# Designing a nanobody against a thioredoxin domain

The target is a thioredoxin domain-containing protein from the Parcubacteria group, possibly just one domain of it: MKLLKFGAVWCKECLVMKPMWAEIEEEIPELASEYYEADDNPEILKKYSVSDVPAFIFLDKEGTEILRLQGLQSKEELVKIVKENLDK

The starting binder is a nanobody of 122 residues: QVQLVETGGGLVQAGGSLRLSCAASGNIFRILTMGWYRQAPGKQRELVAAISNRGEKFYADSVQGRFTISRDNAKNAVYLQMNSLTPEDTAVYFCNAEVRLRGGTLTYYDYWGQGTQVTVSS

Backbone model:
């Protein structure tokens, strides 16, 4: 499983989510993630149909989307989702 | 790799001021957003202020009008001027930077400093 995180410098909610992801990634070091800045990556945003940030897209080992989340999320829900999908 | 070092913390009386500084060093191609976060005992780390490489600034509601963030792109440094401090501002303050490590990559990585203590006495 790979996590794609989408954000922007003008996105306050994206900034709020940073320490939450830092804690999760410390607790689950096997989580593979990539961060894409929306203003630098218009083609990647189009590829994944990302229309608003923050967005979090979970891909399986083949690169197929398992699920996606948008906006502010709770740490407890994110940890649950990561653990349920980590092996996919 | 990349290291962030915070300075300027300390003890100050309520109503006082402090200025925090943070510099990033190491193998850095580009820094996008830099910011300050804080964590009081028993609480989650929270956004205080952030500034983009283009100078766009964002503040938590609790510090708006009292704190000013700025950056020096040539030094890879970010600063936080904290005025009209109250005991509720007491926390460890962490520097954060979004860093691209080399050209030809599309991703940024978050780096965090070790933190500097700010204590505001009544």
């Amino acid at each position: 499983m790979k996590l794609l995180k989408f954000g922007a410098v003008w996105c306050k909610e994206c900034l709020v989510m940073k320490p939450m992801w830092a804690e999760i990634e410390e607790e689950i070091p096997e989580l593979a993630s990539e961060y894409y800045e929306a203003d630098d990556n218009p083609e990647i945003l189009k590829k994944y149909s990302v229309s608003d940030v923050p967005a979090f897209i979970f891909l399986d080992k083949e690169g197929t989307e398992i699920l996606r989340l948008q906006g502010l999320q709770s740490k407890e829900e994110l940890v649950k989702i990561v653990k349920e999908n980590l092996d996919k | 790799q990349v290291q962030l070092v915070e300075t300027g913390g300390g003890l100050v009386q309520a109503g006082g001021s402090l200025r925090l500084s943070c510099a990033a060093s190491g193998n850095i191609f580009r820094i996008l957003t830099m910011g300050w976060y804080r964590q009081a005992p028993g609480k989650q780390r929270e956004l205080v202020a952030a500034i983009s490489n283009r100078g766009e600034k964002f503040y938590a509601d609790s510090v708006q009008g009292r704190f000013t963030i700025s950056r020096d792109n040539a030094k890879n440094a970010v600063y936080l001027q904290m005025n009209s401090l109250t005991p509720e501002d007491t926390a460890v303050y962490f520097c954060n930077a979004e860093v691209r490590l080399r050209g030809g990559t599309l991703t940024y990585y978050d780096y965090w400093g070790q933190g500097t203590q700010v204590t505001v006495s009544s």

Numbering runs sequentially along each chain, without an antibody scheme. The target's site includes a loop carrying V9 and W10, a helical stretch from K12 to A22, a strand from E34 to E37, and nearby D40, N41 and I44. The nanobody meets it with all three CDR loops and part of its framework.

All structures and binding changes here are computed predictions, not laboratory observations. Each step edits the template, meaning the best design so far, and is compared with it.

## CDR2 and CDR3 at opposite ends of the site

Problem: What does S52T, in the binder's CDR2, do?

Solution: It is predicted to impair binding, so the template stays. S52 rests against target V9, whereas the threonine variant yields no reliable pose. The extra methyl group may be awkward here, but there is no structure to confirm that.

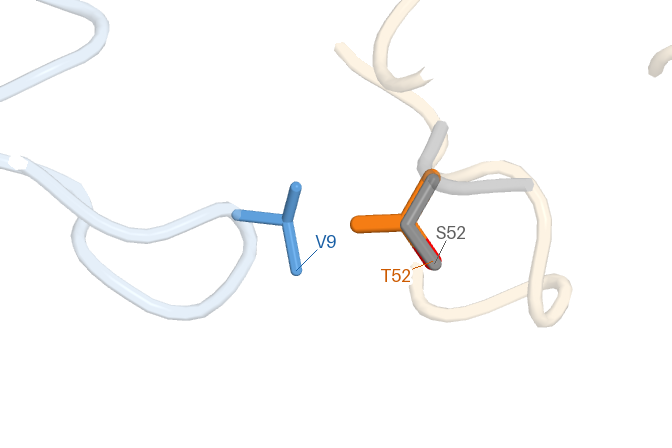
S52T beside target V9, with the old side chain in gray, the new one in orange and target residues in blue. Throughout, dashed lines are the polar contacts of just the one model drawn; a bond that most other predictions lack is treated as absent in the text.

Problem: What if S52T comes with L106I, in CDR3?

Solution: The pair scores level with the template and is not adopted. T52 now lies against target V9, so threonine can fit. L106 only grazes target Y36, N41 and I44, and I106 grazes just N41. These contacts do not explain the difference from S52T alone.

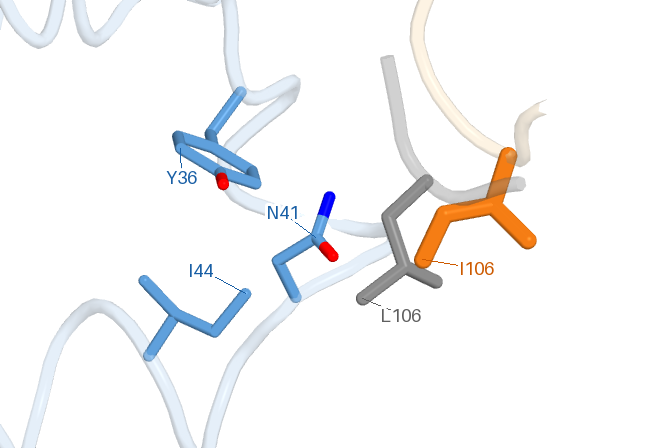
L106I with target Y36, N41 and I44.

## CDR1 and a CDR2 companion

Problem: How does the binder respond to L32G in CDR1?

Solution: It scores below the template, and the edit is dropped. L32 lies against target V9 and E37; with glycine, the complex cannot be modelled confidently. Removing the side chain probably leaves a gap and loosens the loop.

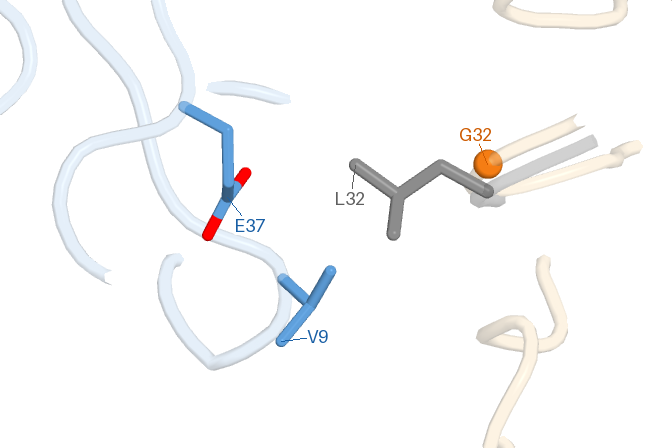
L32G with target V9 and E37.

Problem: What about L32K together with K57T, in CDR2?

Solution: The pair is predicted to improve binding greatly and becomes the template. K32 keeps leucine's contacts with target V9 and E37 and adds a salt bridge to D40. Lysine suits such a spot, with a hydrocarbon stem for packing and a positive tip for the acid. Binder Y37 and E98 lose their packing on target K18. Neither residue at 57 touches the target steadily, which points toward K32, although this step cannot separate the edits.

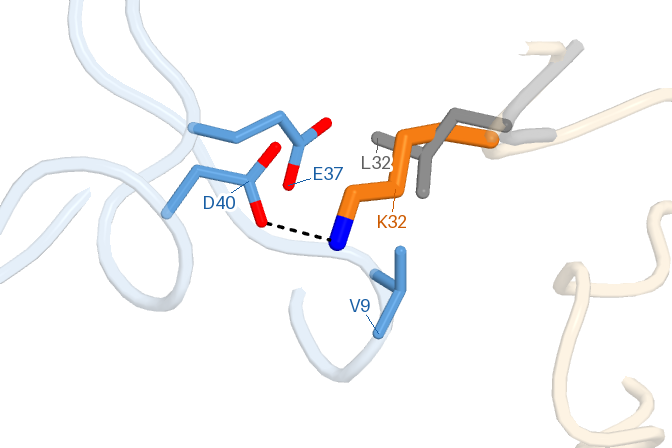
L32K with target V9, E37 and D40.

## CDR3 between helix and strand

Problem: What follows from E98N in CDR3?

Solution: It scores far below the template and is discarded. E98 forms a salt bridge with target K18 and leans on Y35 and E37, despite sharing E37's charge. Shorter, neutral asparagine gives no dependable pose, suggesting that charge, reach or both matter.

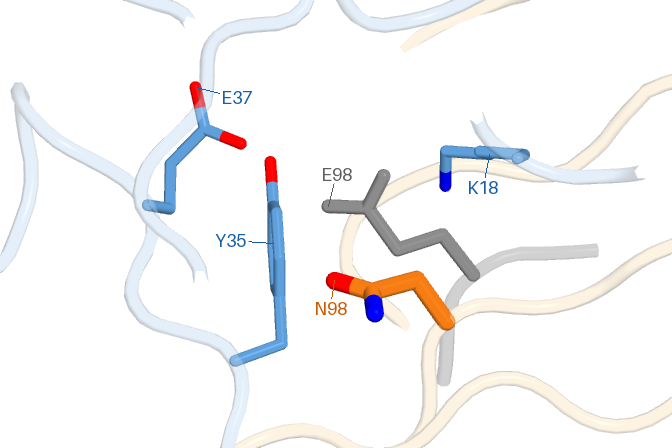
E98N with target K18, Y35 and E37.

Problem: How do E98D and L106Q fare together?

Solution: They are predicted to impair binding severely and are left behind. D98 keeps the bridge to target K18 but no longer reaches Y35 or E37. Q106 loses leucine's contact with Y36, and binder T107 loses its hydrogen bond to the backbone of target Y35. New contacts from binder Y37 and N96 to K18 do not compensate. Either edit could be responsible for this looser hold on the strand.

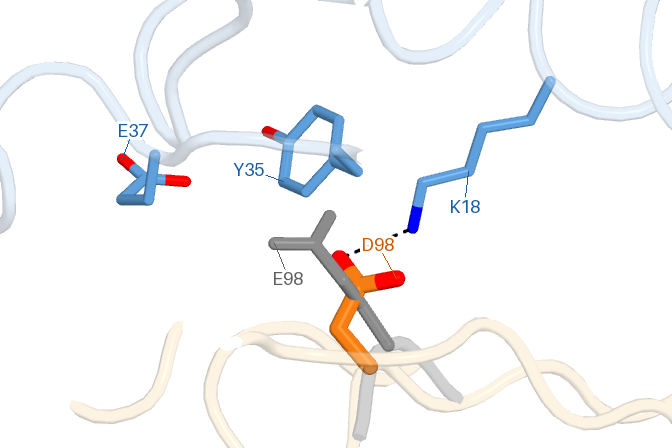
E98D with target K18, Y35 and E37.

## CDR2 at the V9 loop

Problem: What is the effect of E56Y in CDR2?

Solution: The variant scores far below the template, which stays. E56 merely brushes target V9 and W10, while tyrosine settles against both. Elsewhere, contacts shuffle: binder K32 gains a bridge to target E37 and L47 meets L15, but T33 and A50 leave L15, and E98 leaves Y35. The ring may be nudging the binder out of position.

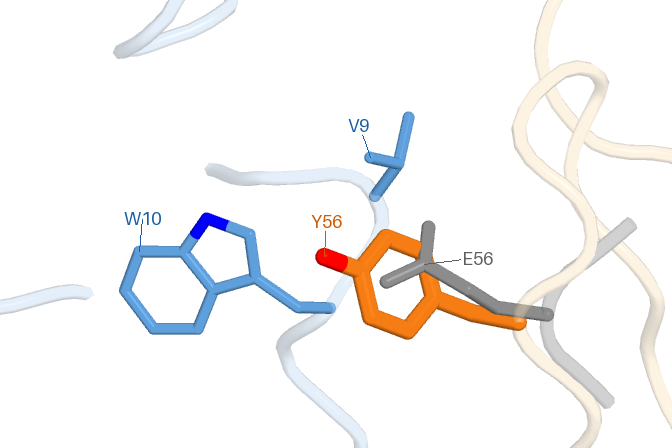
E56Y with target V9 and W10.

## CDR3 along the strand, and CDR1

Problem: What does T107F, in CDR3, change?

Solution: It is predicted to improve binding and joins the template. T107 touches target E34 and hydrogen-bonds to the Y35 backbone. Phenylalanine gives up that bond but spreads across E34, Y35 and Y36, and this broader cover of the strand plausibly explains the gain. Next door, binder L106 trades its Y36 contact for a backbone hydrogen bond to target N41.

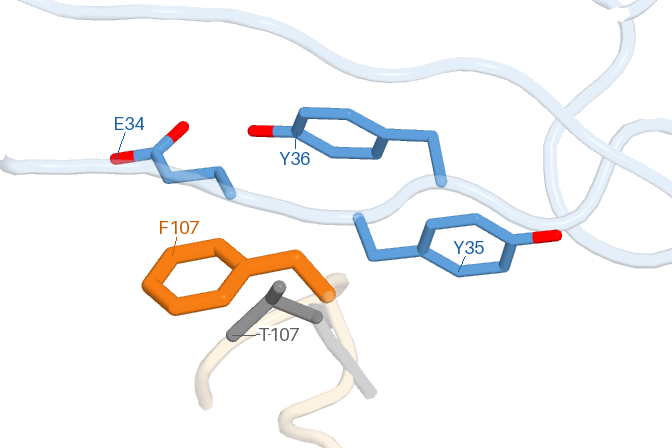
T107F with target E34, Y35 and Y36.

Problem: How does F107K compare?

Solution: It scores far below the template, so phenylalanine remains. K107 forms a salt bridge with target E34 and touches Y36, but loses Y35. Two backbone hydrogen bonds also vanish, from binder L106 to target N41 and from binder Y108 to target Y35. An exposed salt bridge seems a poor substitute for a ring that helps seat the loop.

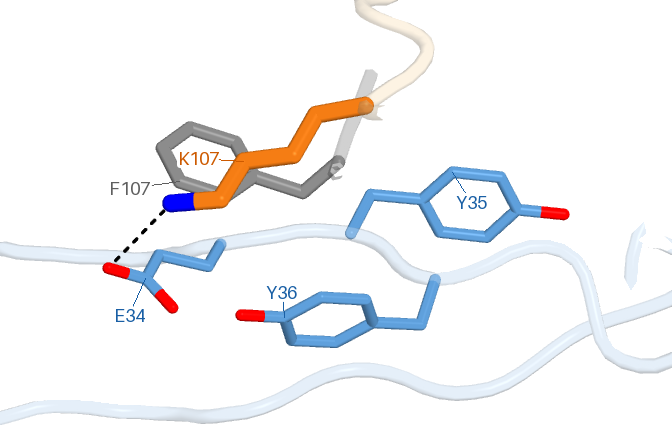
F107K with target E34, Y35 and Y36.

Problem: What happens with K32L and F107R together?

Solution: The combination is predicted to impair binding heavily and is set aside. L32 touches target V9 and E37 but cannot bridge to D40. R107 pairs with E34 while losing Y35 and Y36, and the same two backbone bonds disappear. Both edits remove contacts, so the blame cannot be divided.

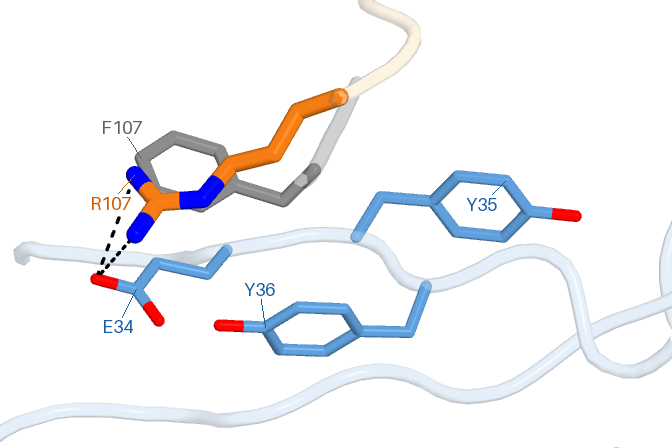
F107R with target E34, Y35 and Y36.

Problem: And K32L on its own?

Solution: This also scores far below the template, and lysine stays. Leucine touches only target E37, losing V9 and the D40 salt bridge, while binder E98 and Y108 lose their packing on E37. Because T57 is still present, this step isolates position 32 and supports lysine as the main source of the earlier paired gain.

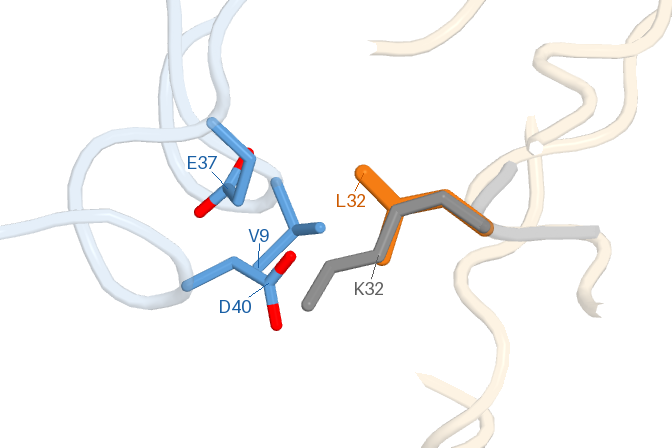
K32L with target V9, E37 and D40.

Problem: What do K32G and L106G do as a pair?

Solution: They are predicted to impair binding sharply and are not kept. In the template, K32 holds target V9, E37 and D40, while L106 rests on I44 and bonds through its backbone to N41. With two glycines, no trustworthy pose emerges. Lost packing, lost charge and floppier loops could all contribute.

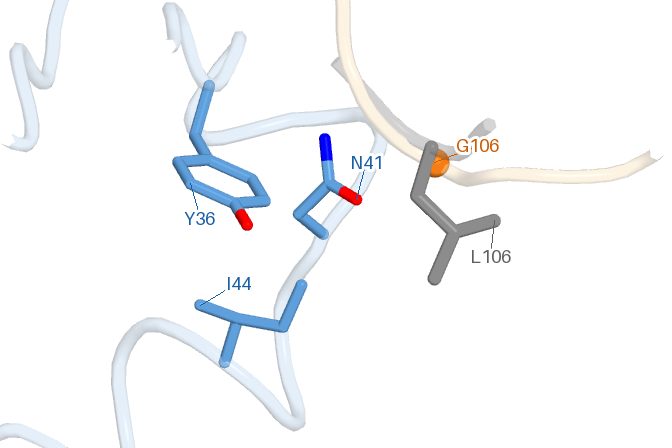
L106G with target Y36, N41 and I44.

## CDR2 and CDR3 around the site's edges

Problem: What does F58L, in CDR2, bring?

Solution: It is predicted to leave binding about the same, and the template stands. Like phenylalanine, leucine contacts target W10 and L15, and it also reaches K12. This patch appears to accept a nonpolar side chain with or without a ring.

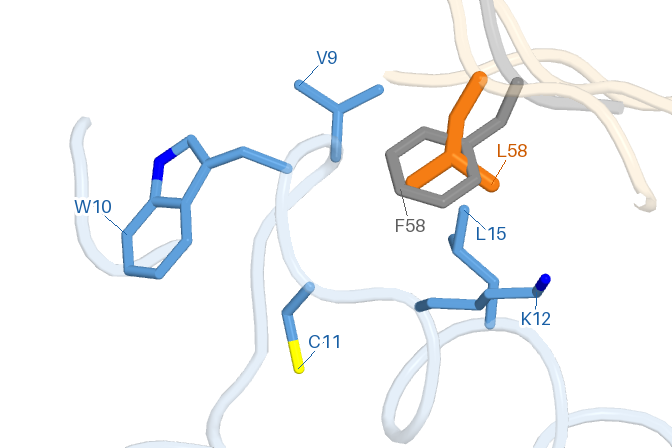
F58L with target V9, W10, C11, K12 and L15.

Problem: How about E56R with L106I?

Solution: The pair scores about even with the template and is not carried forward. R56 lies against target W10, where glutamate only skims V9. I106 keeps I44 and adds Y36, but loses the backbone bond to N41. Both positions may have some latitude, or the effects may cancel.

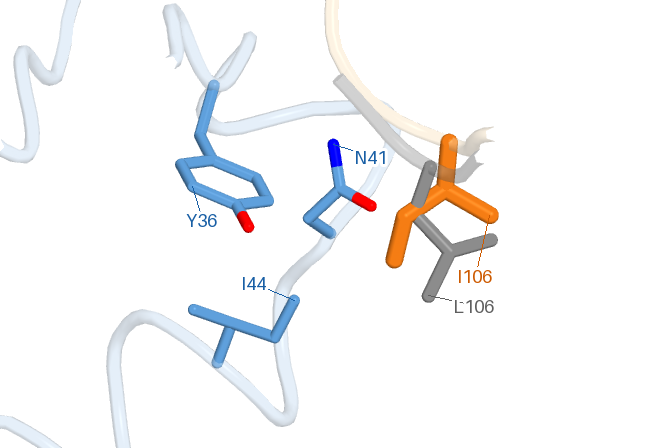
L106I with target Y36, N41 and I44.

Problem: What comes of S52N?

Solution: It scores far below the template, so serine is retained. N52 preserves the contact with target V9 and adds a hydrogen bond to its backbone. The contacts do not explain the loss, though burying a larger polar group might cost more than one bond repays.

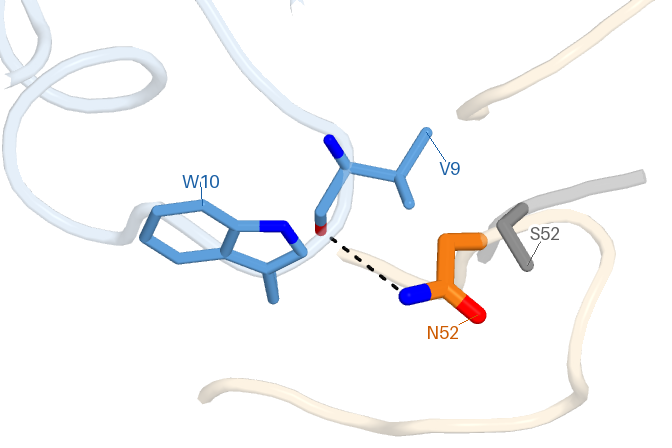
S52N with target V9 and W10.

Problem: What results from S52L with D110L, in CDR3?

Solution: The pair is predicted to impair binding greatly and is dropped. S52 sits against target V9, and D110 packs against K18 and forms a salt bridge with it. The double leucine variant has no reliable pose. Crowding at V9 and losing a partner for K18 are both plausible causes.

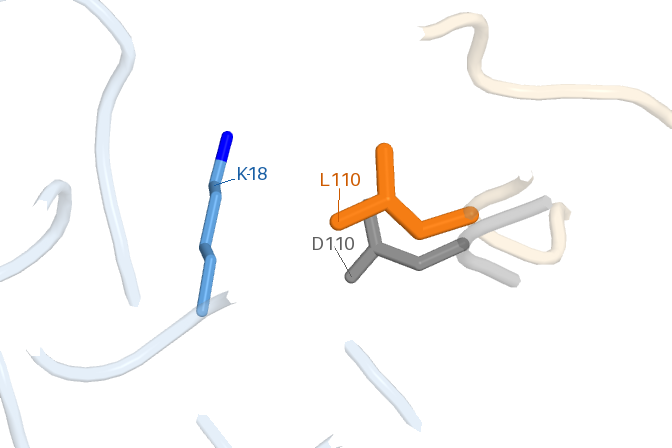
D110L with target K18.

Problem: How do E56D and D110T perform?

Solution: They score far below the template, which is unchanged. Neither new residue keeps a steady contact. E56 has only a faint touch on target V9 to lose, whereas D110 has its bridge to K18. That makes D110T the likelier cause, though it is not tested alone.

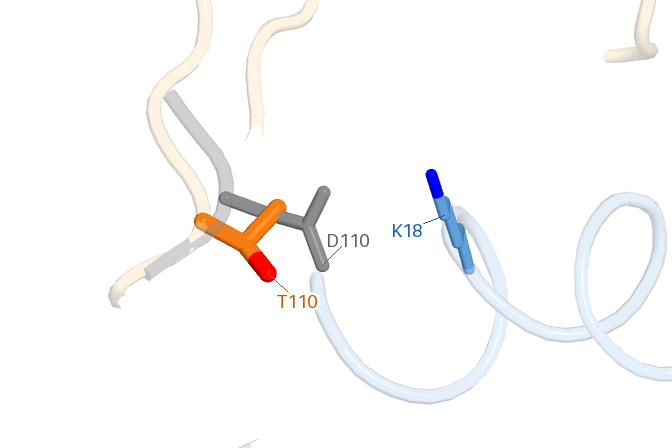
D110T with target K18.

Problem: What about F58Y together with Y108W, in CDR3?

Solution: These edits are predicted to impair binding markedly and are not adopted. Y58 keeps target W10 and L15 and gains packing and a hydrogen bond to the backbone at V9. W108 preserves tyrosine's hydrogen bonds to Y35 and D40 and its E37 contact, but stops packing on D40. Binder L106 also loses its bond to N41. These modest shifts do not clearly explain so large a drop, or single out either edit.

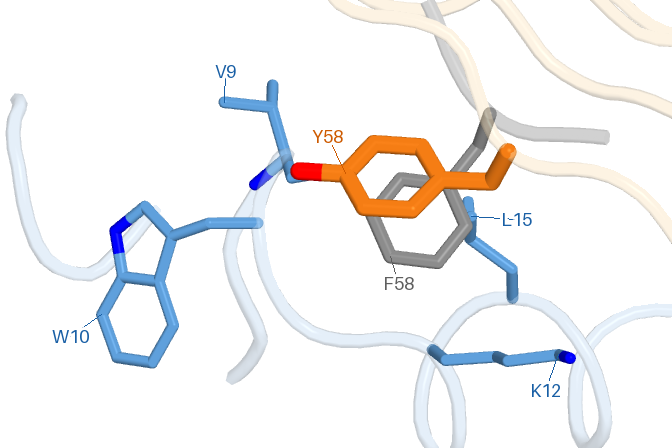
F58Y with target V9, W10, K12 and L15.

## The whole interface

The best design carries L32K, K57T and T107F. It scores far above the starting nanobody, and its interface is predicted with confidence.

Its sequence is: QVQLVETGGGLVQAGGSLRLSCAASGNIFRIKTMGWYRQAPGKQRELVAAISNRGETFYADSVQGRFTISRDNAKNAVYLQMNSLTPEDTAVYFCNAEVRLRGGTLFYYDYWGQGTQVTVSS

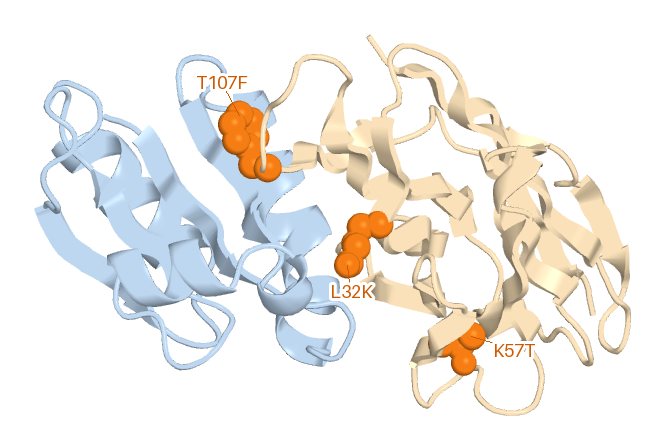
The final complex, with the target in pale blue, the binder in pale orange and side chains that differ from the start as orange spheres.

## What this target wants

The predictions favor lysine at binder position 32, long enough to lie along target V9 and E37 and charged to pair with D40. At 107 they favor phenylalanine, spread over E34, Y35 and Y36, above threonine or lysine. Beside it, binder Y108 bonds to the Y35 backbone and to D40.

Target K18 is best served, in these models, by two acids, E98 and D110, with glutamate's length also reaching the strand. Binder 58 suits phenylalanine or leucine against W10 and L15, while 52 does best as a small serine against V9. Framework residues Y37, R45, L47 and W112, never edited here, cover the target's helix from L15 to A22.

The predictions argue against glycine at 32, tyrosine at 56, asparagine at 52 and removing either acid near K18. They also caution against judging an edit by one new bond: several variants gain a salt bridge or hydrogen bond and still score far below their template.